# Side-chain choices for a minibinder against a BLUF domain-containing protein

The starting design is a helical minibinder of 90 residues, set against a BLUF domain-containing protein from Pseudomonadota. All structures and binding outcomes here are computed predictions, and none comes from an assay.

Target sequence: MTAAQRRISFQDRLEPARDAPALSLLEHLRHAARTSRCKTYVDLFGACAALSGNRQVAAQAASEVLMRCLHQALGRRPVLYRMEERATSFDEDWLMALARSLQTDDTASATFLLHSRVPRHARRNLAFLLQTVVNAQDQV

Starting design: HSKSVRELFGLDNEIAKRIYKEKGLEEAIKYLVKTWDLAELRFMFNVYKSLSKDPKFSEEGRKFAKRFVEVLKREVIKAYGRERVKDWGF

Binder helix 4 runs across the target, from target H121 and R124 to target L44 and V65. Helix 1 rests near target T107 and L114, helices 2 and 3 meet target F45, and the loop after helix 4 follows the target loop around K39 and Y41. Below, residues belong to the binder unless marked as the target's.

## Step 1: Y48L

Which direction does predicted binding move with Y48L?

Prediction: Downward. On helix 4, Y48 lies against target D43 and L44 and hydrogen-bonds to the latter's backbone. Leucine touches target F45 instead, and N13, A39 and F64 each lose a contact. The target loop probably suits tyrosine's reach and hydroxyl. The starting design remains the running best.

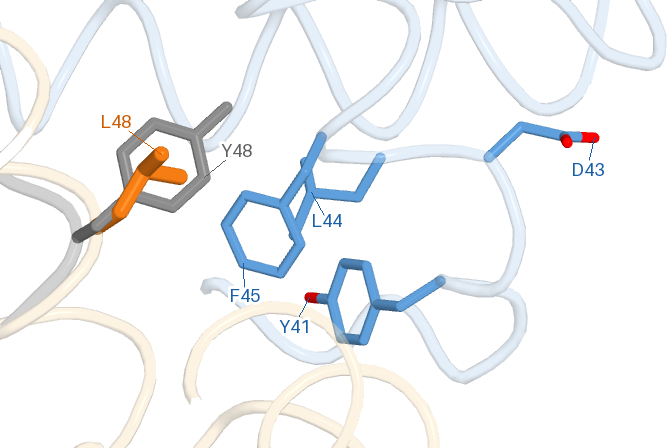
Y48L, with the old side chain in gray, the new one in orange, and target Y41, D43, L44 and F45 in blue. Each close-up shows one of several predicted models, with close polar atoms joined by dashes; the text counts only contacts that most of the models share.

## Step 2: E40Y

What's the computed binding verdict on E40Y?

Prediction: Strongly unfavorable. E40, on helix 4, touches target H121 and forms a salt bridge with target R124. With tyrosine, the binder cannot be placed reliably. Lost charge and added bulk are both plausible causes, and E40 stays.

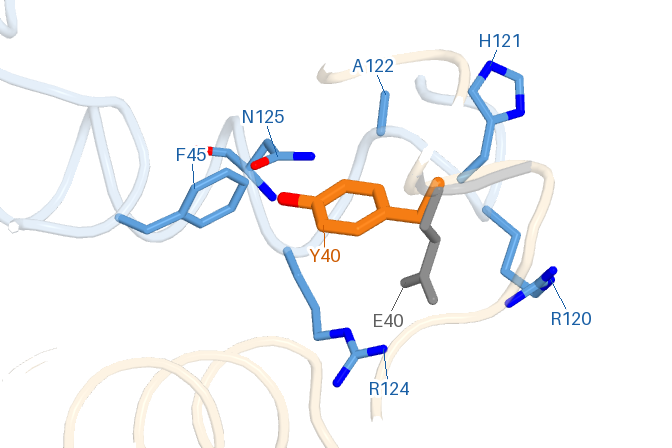
E40Y laid onto the earlier design's pose, near target R120, H121 and R124.

## Step 3: N13V

Is N13V expected to favor or disfavor binding?

Prediction: It disfavors binding. N13, on helix 2, contacts target F45 and F128. Valine keeps only the latter, while K17 picks up target F45. A branched, nonpolar side chain apparently fits less well here despite the aromatic neighbors, so N13 is retained.

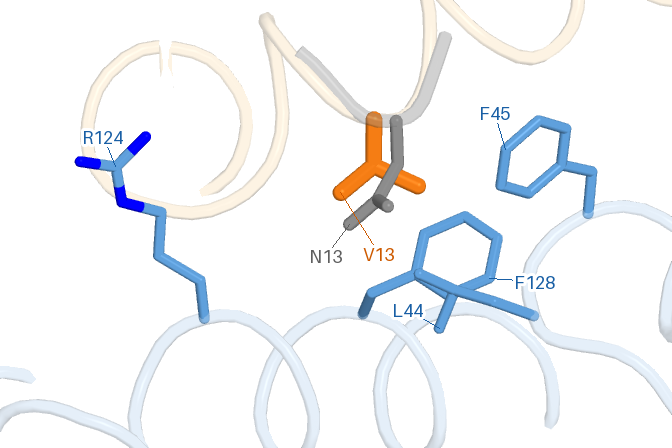
N13V beside target F45 and F128.

## Step 4: K17Y

What happens to modelled affinity when K17Y is introduced?

Prediction: It holds about steady. K17, on helix 2, only grazes target F45 and A49, whereas tyrosine settles against that phenylalanine. F9 gains a contact, but F43 and F64 each lose one, so the changes may cancel. The mutation is not carried forward.

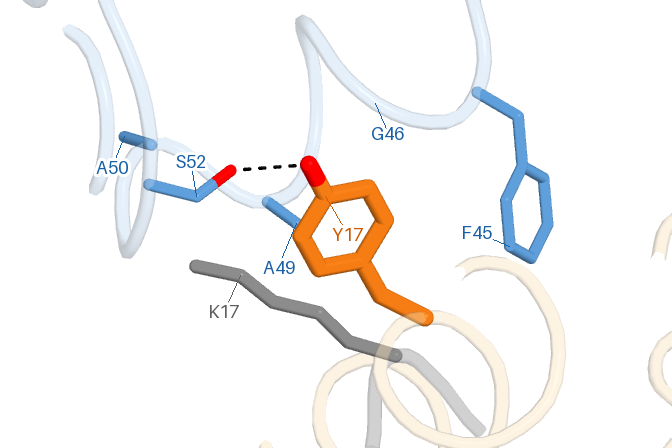
K17Y near target F45 and A49.

## Step 5: D37I

Which way does computed binding move with D37I?

Prediction: Downward. D37, in the loop before helix 4, makes a salt bridge with target R120. Isoleucine hardly reaches the arginine, and nearby W36 and A39 lose contacts too. The missing charge pair is the likely cost, and D37 stays.

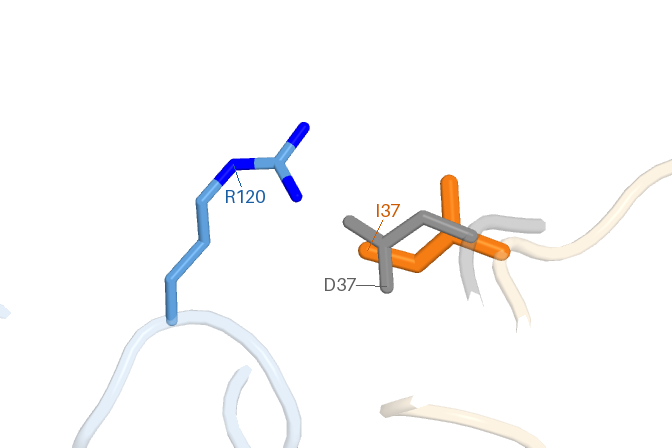
D37I beside target R120.

## Step 6: E40D

What's the verdict on predicted binding for E40D?

Prediction: Unfavorable, with much weaker binding. Aspartate keeps the charge that E40 offers target R124 but is one carbon shorter, and no dependable pose emerges. Taken with E40Y, this suggests that the site needs both charge and reach. Glutamate is retained.

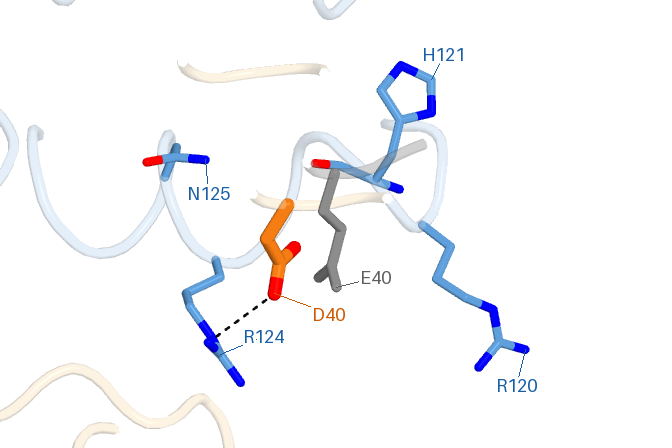
E40D with target R120, H121, R124 and N125.

## Step 7: L51V

Does L51V favor or disfavor modelled binding?

Prediction: It does neither. L51, late in helix 4, rests on target V65, while the shorter valine just brushes target R68. S50 gains a hydrogen bond to target Q72, and target F45 trades N13, W36 and M44 for Y20 and A28. These shifts seem to balance, and the running best is unchanged.

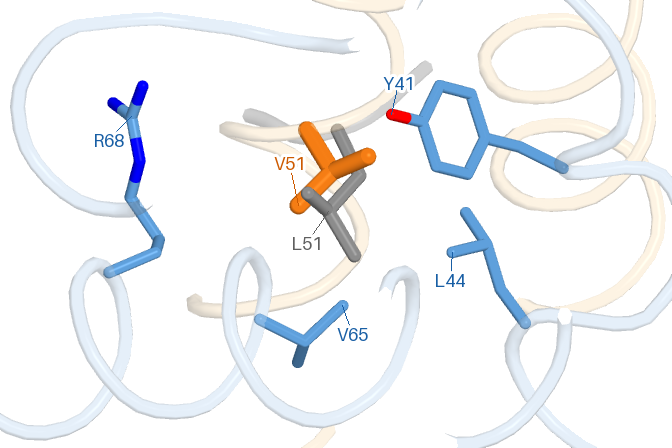
L51V near target V65 and R68.

## Step 8: W36Y

What happens to predicted affinity with W36Y?

Prediction: It rises. W36, in the loop before helix 4, contacts target F45, R124 and N125. Tyrosine keeps only the arginine contact, but target N125 now hydrogen-bonds with N13 and touches M44. The smaller ring may give those neighbors room to engage. W36Y joins the running best.

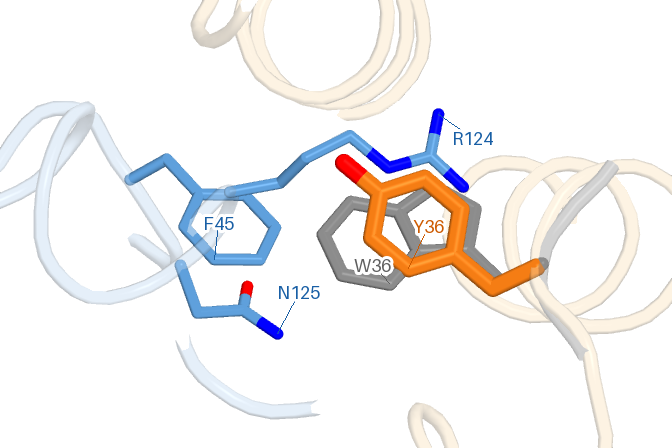
W36Y among target F45, R124 and N125.

## Step 9: L51I

Which direction does modelled binding take with L51I?

Prediction: Upward. In the running best, L51 touches target V65 and R68. Isoleucine keeps only the latter, and F64 loses target Y41, so the contacts do not explain the gain. Isoleucine's shape may suit the site, although the neutral L51V was tested before W36Y and is an imperfect comparison. L51I is carried forward.

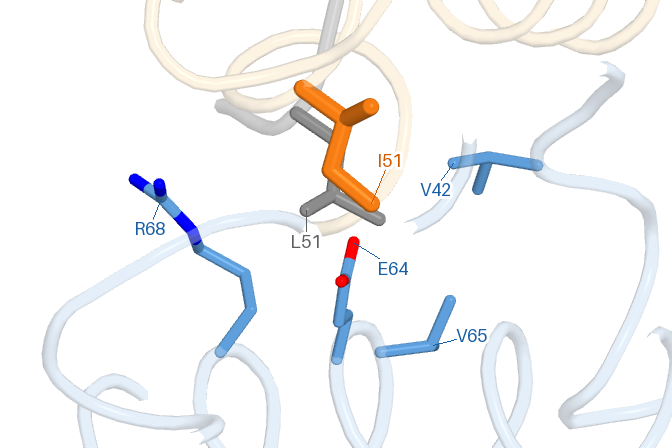
L51I near target E64, V65 and R68.

## Step 10: F9N

What's the computed binding verdict on F9N?

Prediction: Favorable, with stronger binding. F9, on helix 1, sits against target T111, L114 and A127, whereas asparagine has no lasting partner. V5 leaves target L102 and D105, E7 hydrogen-bonds to target H115 and meets target R123, and R6 approaches the similarly charged target R124. The benefit may come from helix 1 resettling. F9N enters the running best.

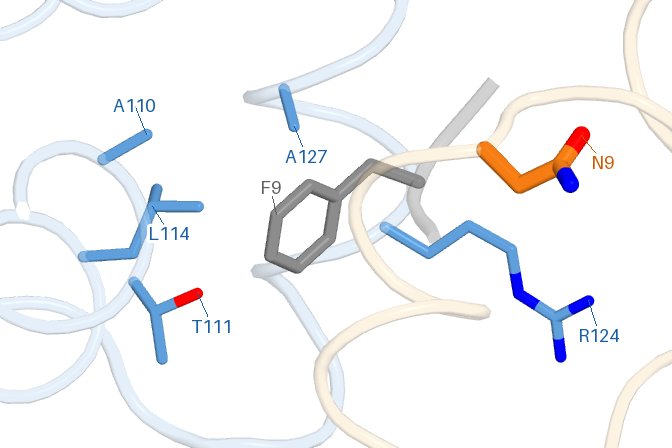
F9N with target T111, L114 and A127.

## Step 11: A28L

Is A28L predicted to favor or disfavor binding?

Prediction: It strongly disfavors binding. A28, on helix 3, lightly touches target L44. Leucine finds no consistent contact, and the binder shifts, gaining contacts through K3, V5 and Y20 but separating E7 from target H115 and R123. The earlier arrangement probably lacks room for leucine, and A28 stays.

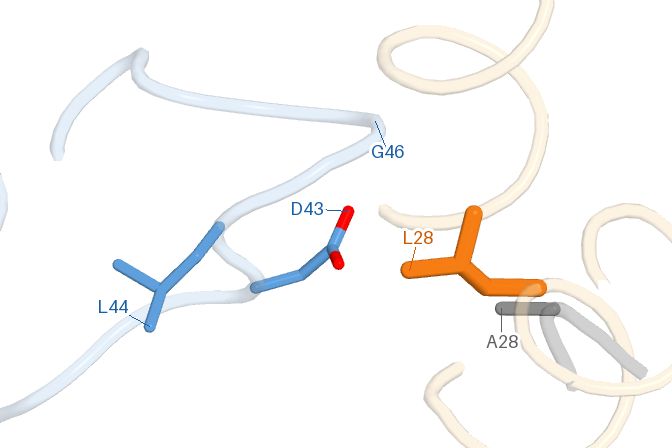
A28L near target D43, L44 and G46.

## Step 12: A39Y

What happens to computed affinity when A39Y is introduced?

Prediction: It falls sharply. A39, early in helix 4, fits against target H121, which tyrosine only skims. The large ring may be unable to use alanine's close approach, though this contact alone hardly explains so large a drop. A39 is retained.

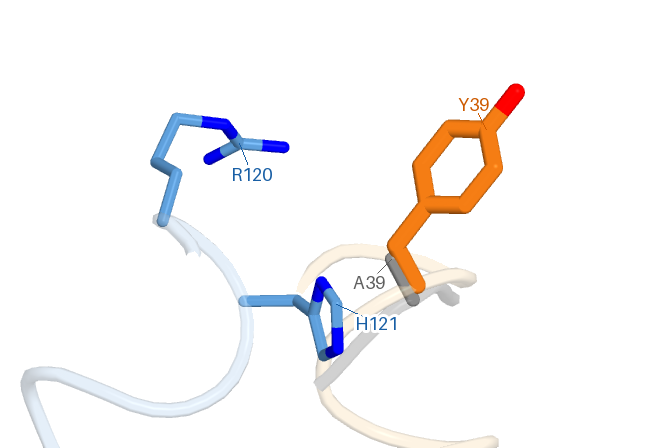
A39Y beside target R120 and H121.

## Step 13: D12K

Which way does predicted binding move with D12K?

Prediction: Downward. D12, on helix 2, forms a salt bridge with target R124. Lysine puts a positive charge there, presumably turning attraction into repulsion. E7 also loses target H115 and R123, and L8 loses target A110. D12 stays.

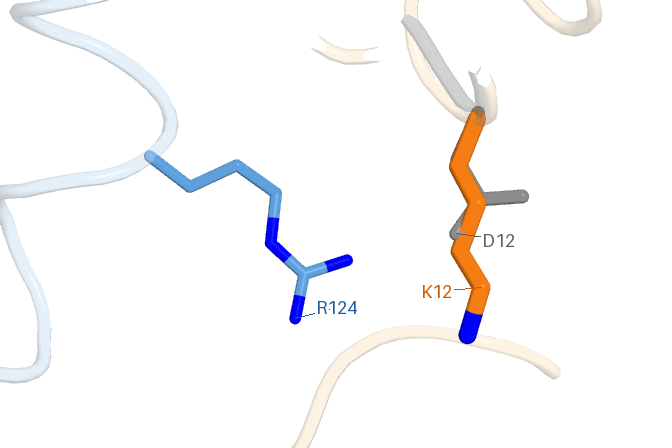
D12K beside target R124.

## Step 14: R6Y

What's the modelled binding verdict on R6Y?

Prediction: Strongly unfavorable. R6, on helix 1, lies near target R124, so removing its positive charge might seem helpful. Yet the tyrosine variant has no trustworthy placement, leaving no contacts to explain the result. The running best keeps R6.

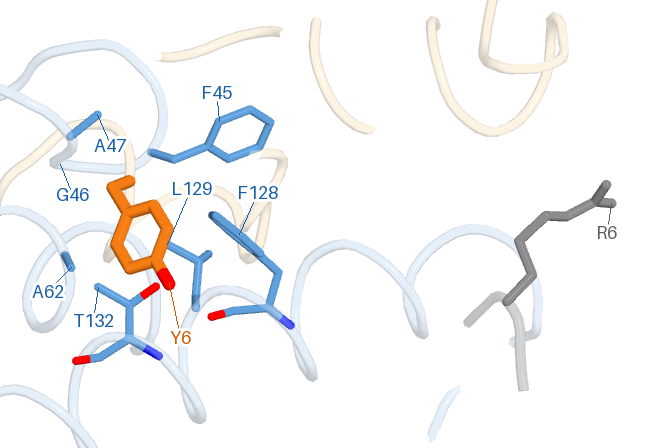
R6Y laid onto the earlier design's pose, with target F45, F128, L129 and T132.

## Step 15: S58D

Does S58D favor or disfavor computed binding?

Prediction: It disfavors binding by a wide margin. S58, in the loop after helix 4, touches target K39 and hydrogen-bonds to the backbone of target T40 through both its side chain and its backbone. Aspartate loses the bond between backbones, while K17 loses target F128 and Y20 loses target D43. Small, neutral serine probably lets the loops pair more closely, and it stays.

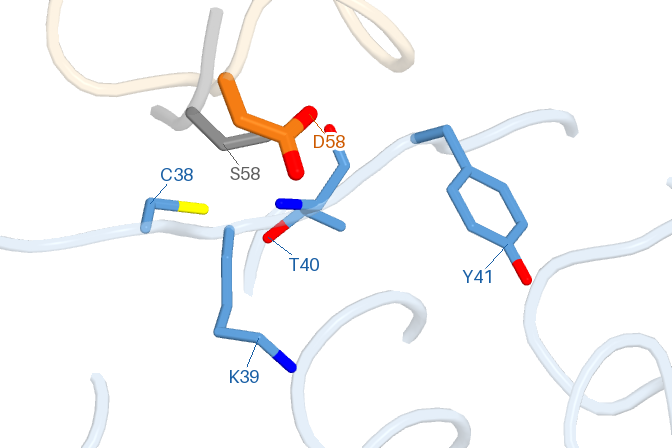
S58D along target C38, K39, T40 and Y41.

## Step 16: F43V

What happens to expected affinity with F43V?

Prediction: It falls steeply. F43, on helix 4, nestles among target C69, Q72, A73, H121 and A122. The valine variant yields no reliable pose, probably because its short side chain cannot bridge these two target helices. F43 is retained.

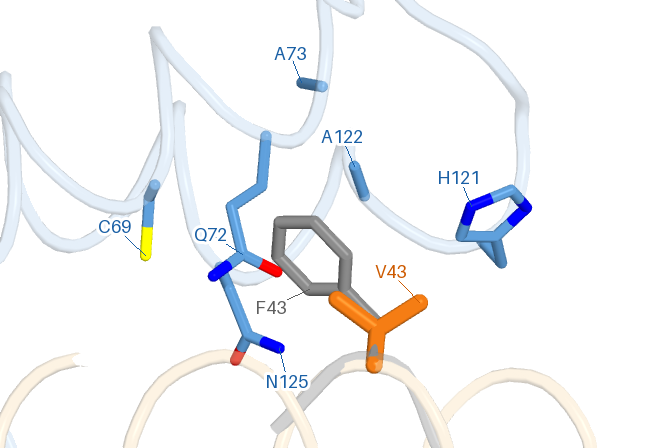
F43V laid onto the earlier design's pose, among target C69, Q72, A73, H121 and A122.

## The resulting design

The overall best carries W36Y, L51I and F9N. Its predicted binding is far better than the starting design's, and its interface is modelled with confidence.

Final sequence: HSKSVRELNGLDNEIAKRIYKEKGLEEAIKYLVKTYDLAELRFMFNVYKSISKDPKFSEEGRKFAKRFVEVLKREVIKAYGRERVKDWGF

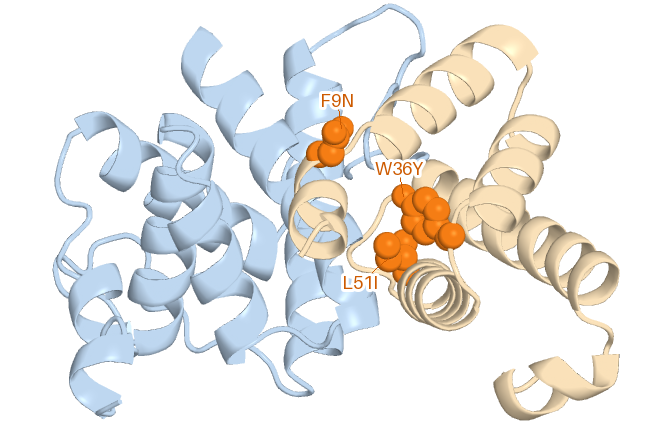
The whole final complex, with the target in pale blue, the binder in pale orange and side chains that differ from the start as orange spheres.

## What this target wants from a binder

The predictions favor acidic side chains facing the target's arginines: D12 and E40 at target R124, and D37 at target R120. At position 40, even aspartate is a poor substitute. Helix 4 also carries the interface through aromatic residues, with F43 spanning two target helices and Y48 hydrogen-bonding to a target loop's backbone.

Around this core, the predictions prefer tyrosine to tryptophan at 36, isoleucine to leucine at 51, and asparagine at 9 and 13. More direct contact is not always better, since all three retained mutations reduce it at their own positions.

The predictions argue against bulk at A28 or A39, aspartate at S58, a positive charge at 12, and tyrosine in place of R6, even though that arginine sits beside a like charge.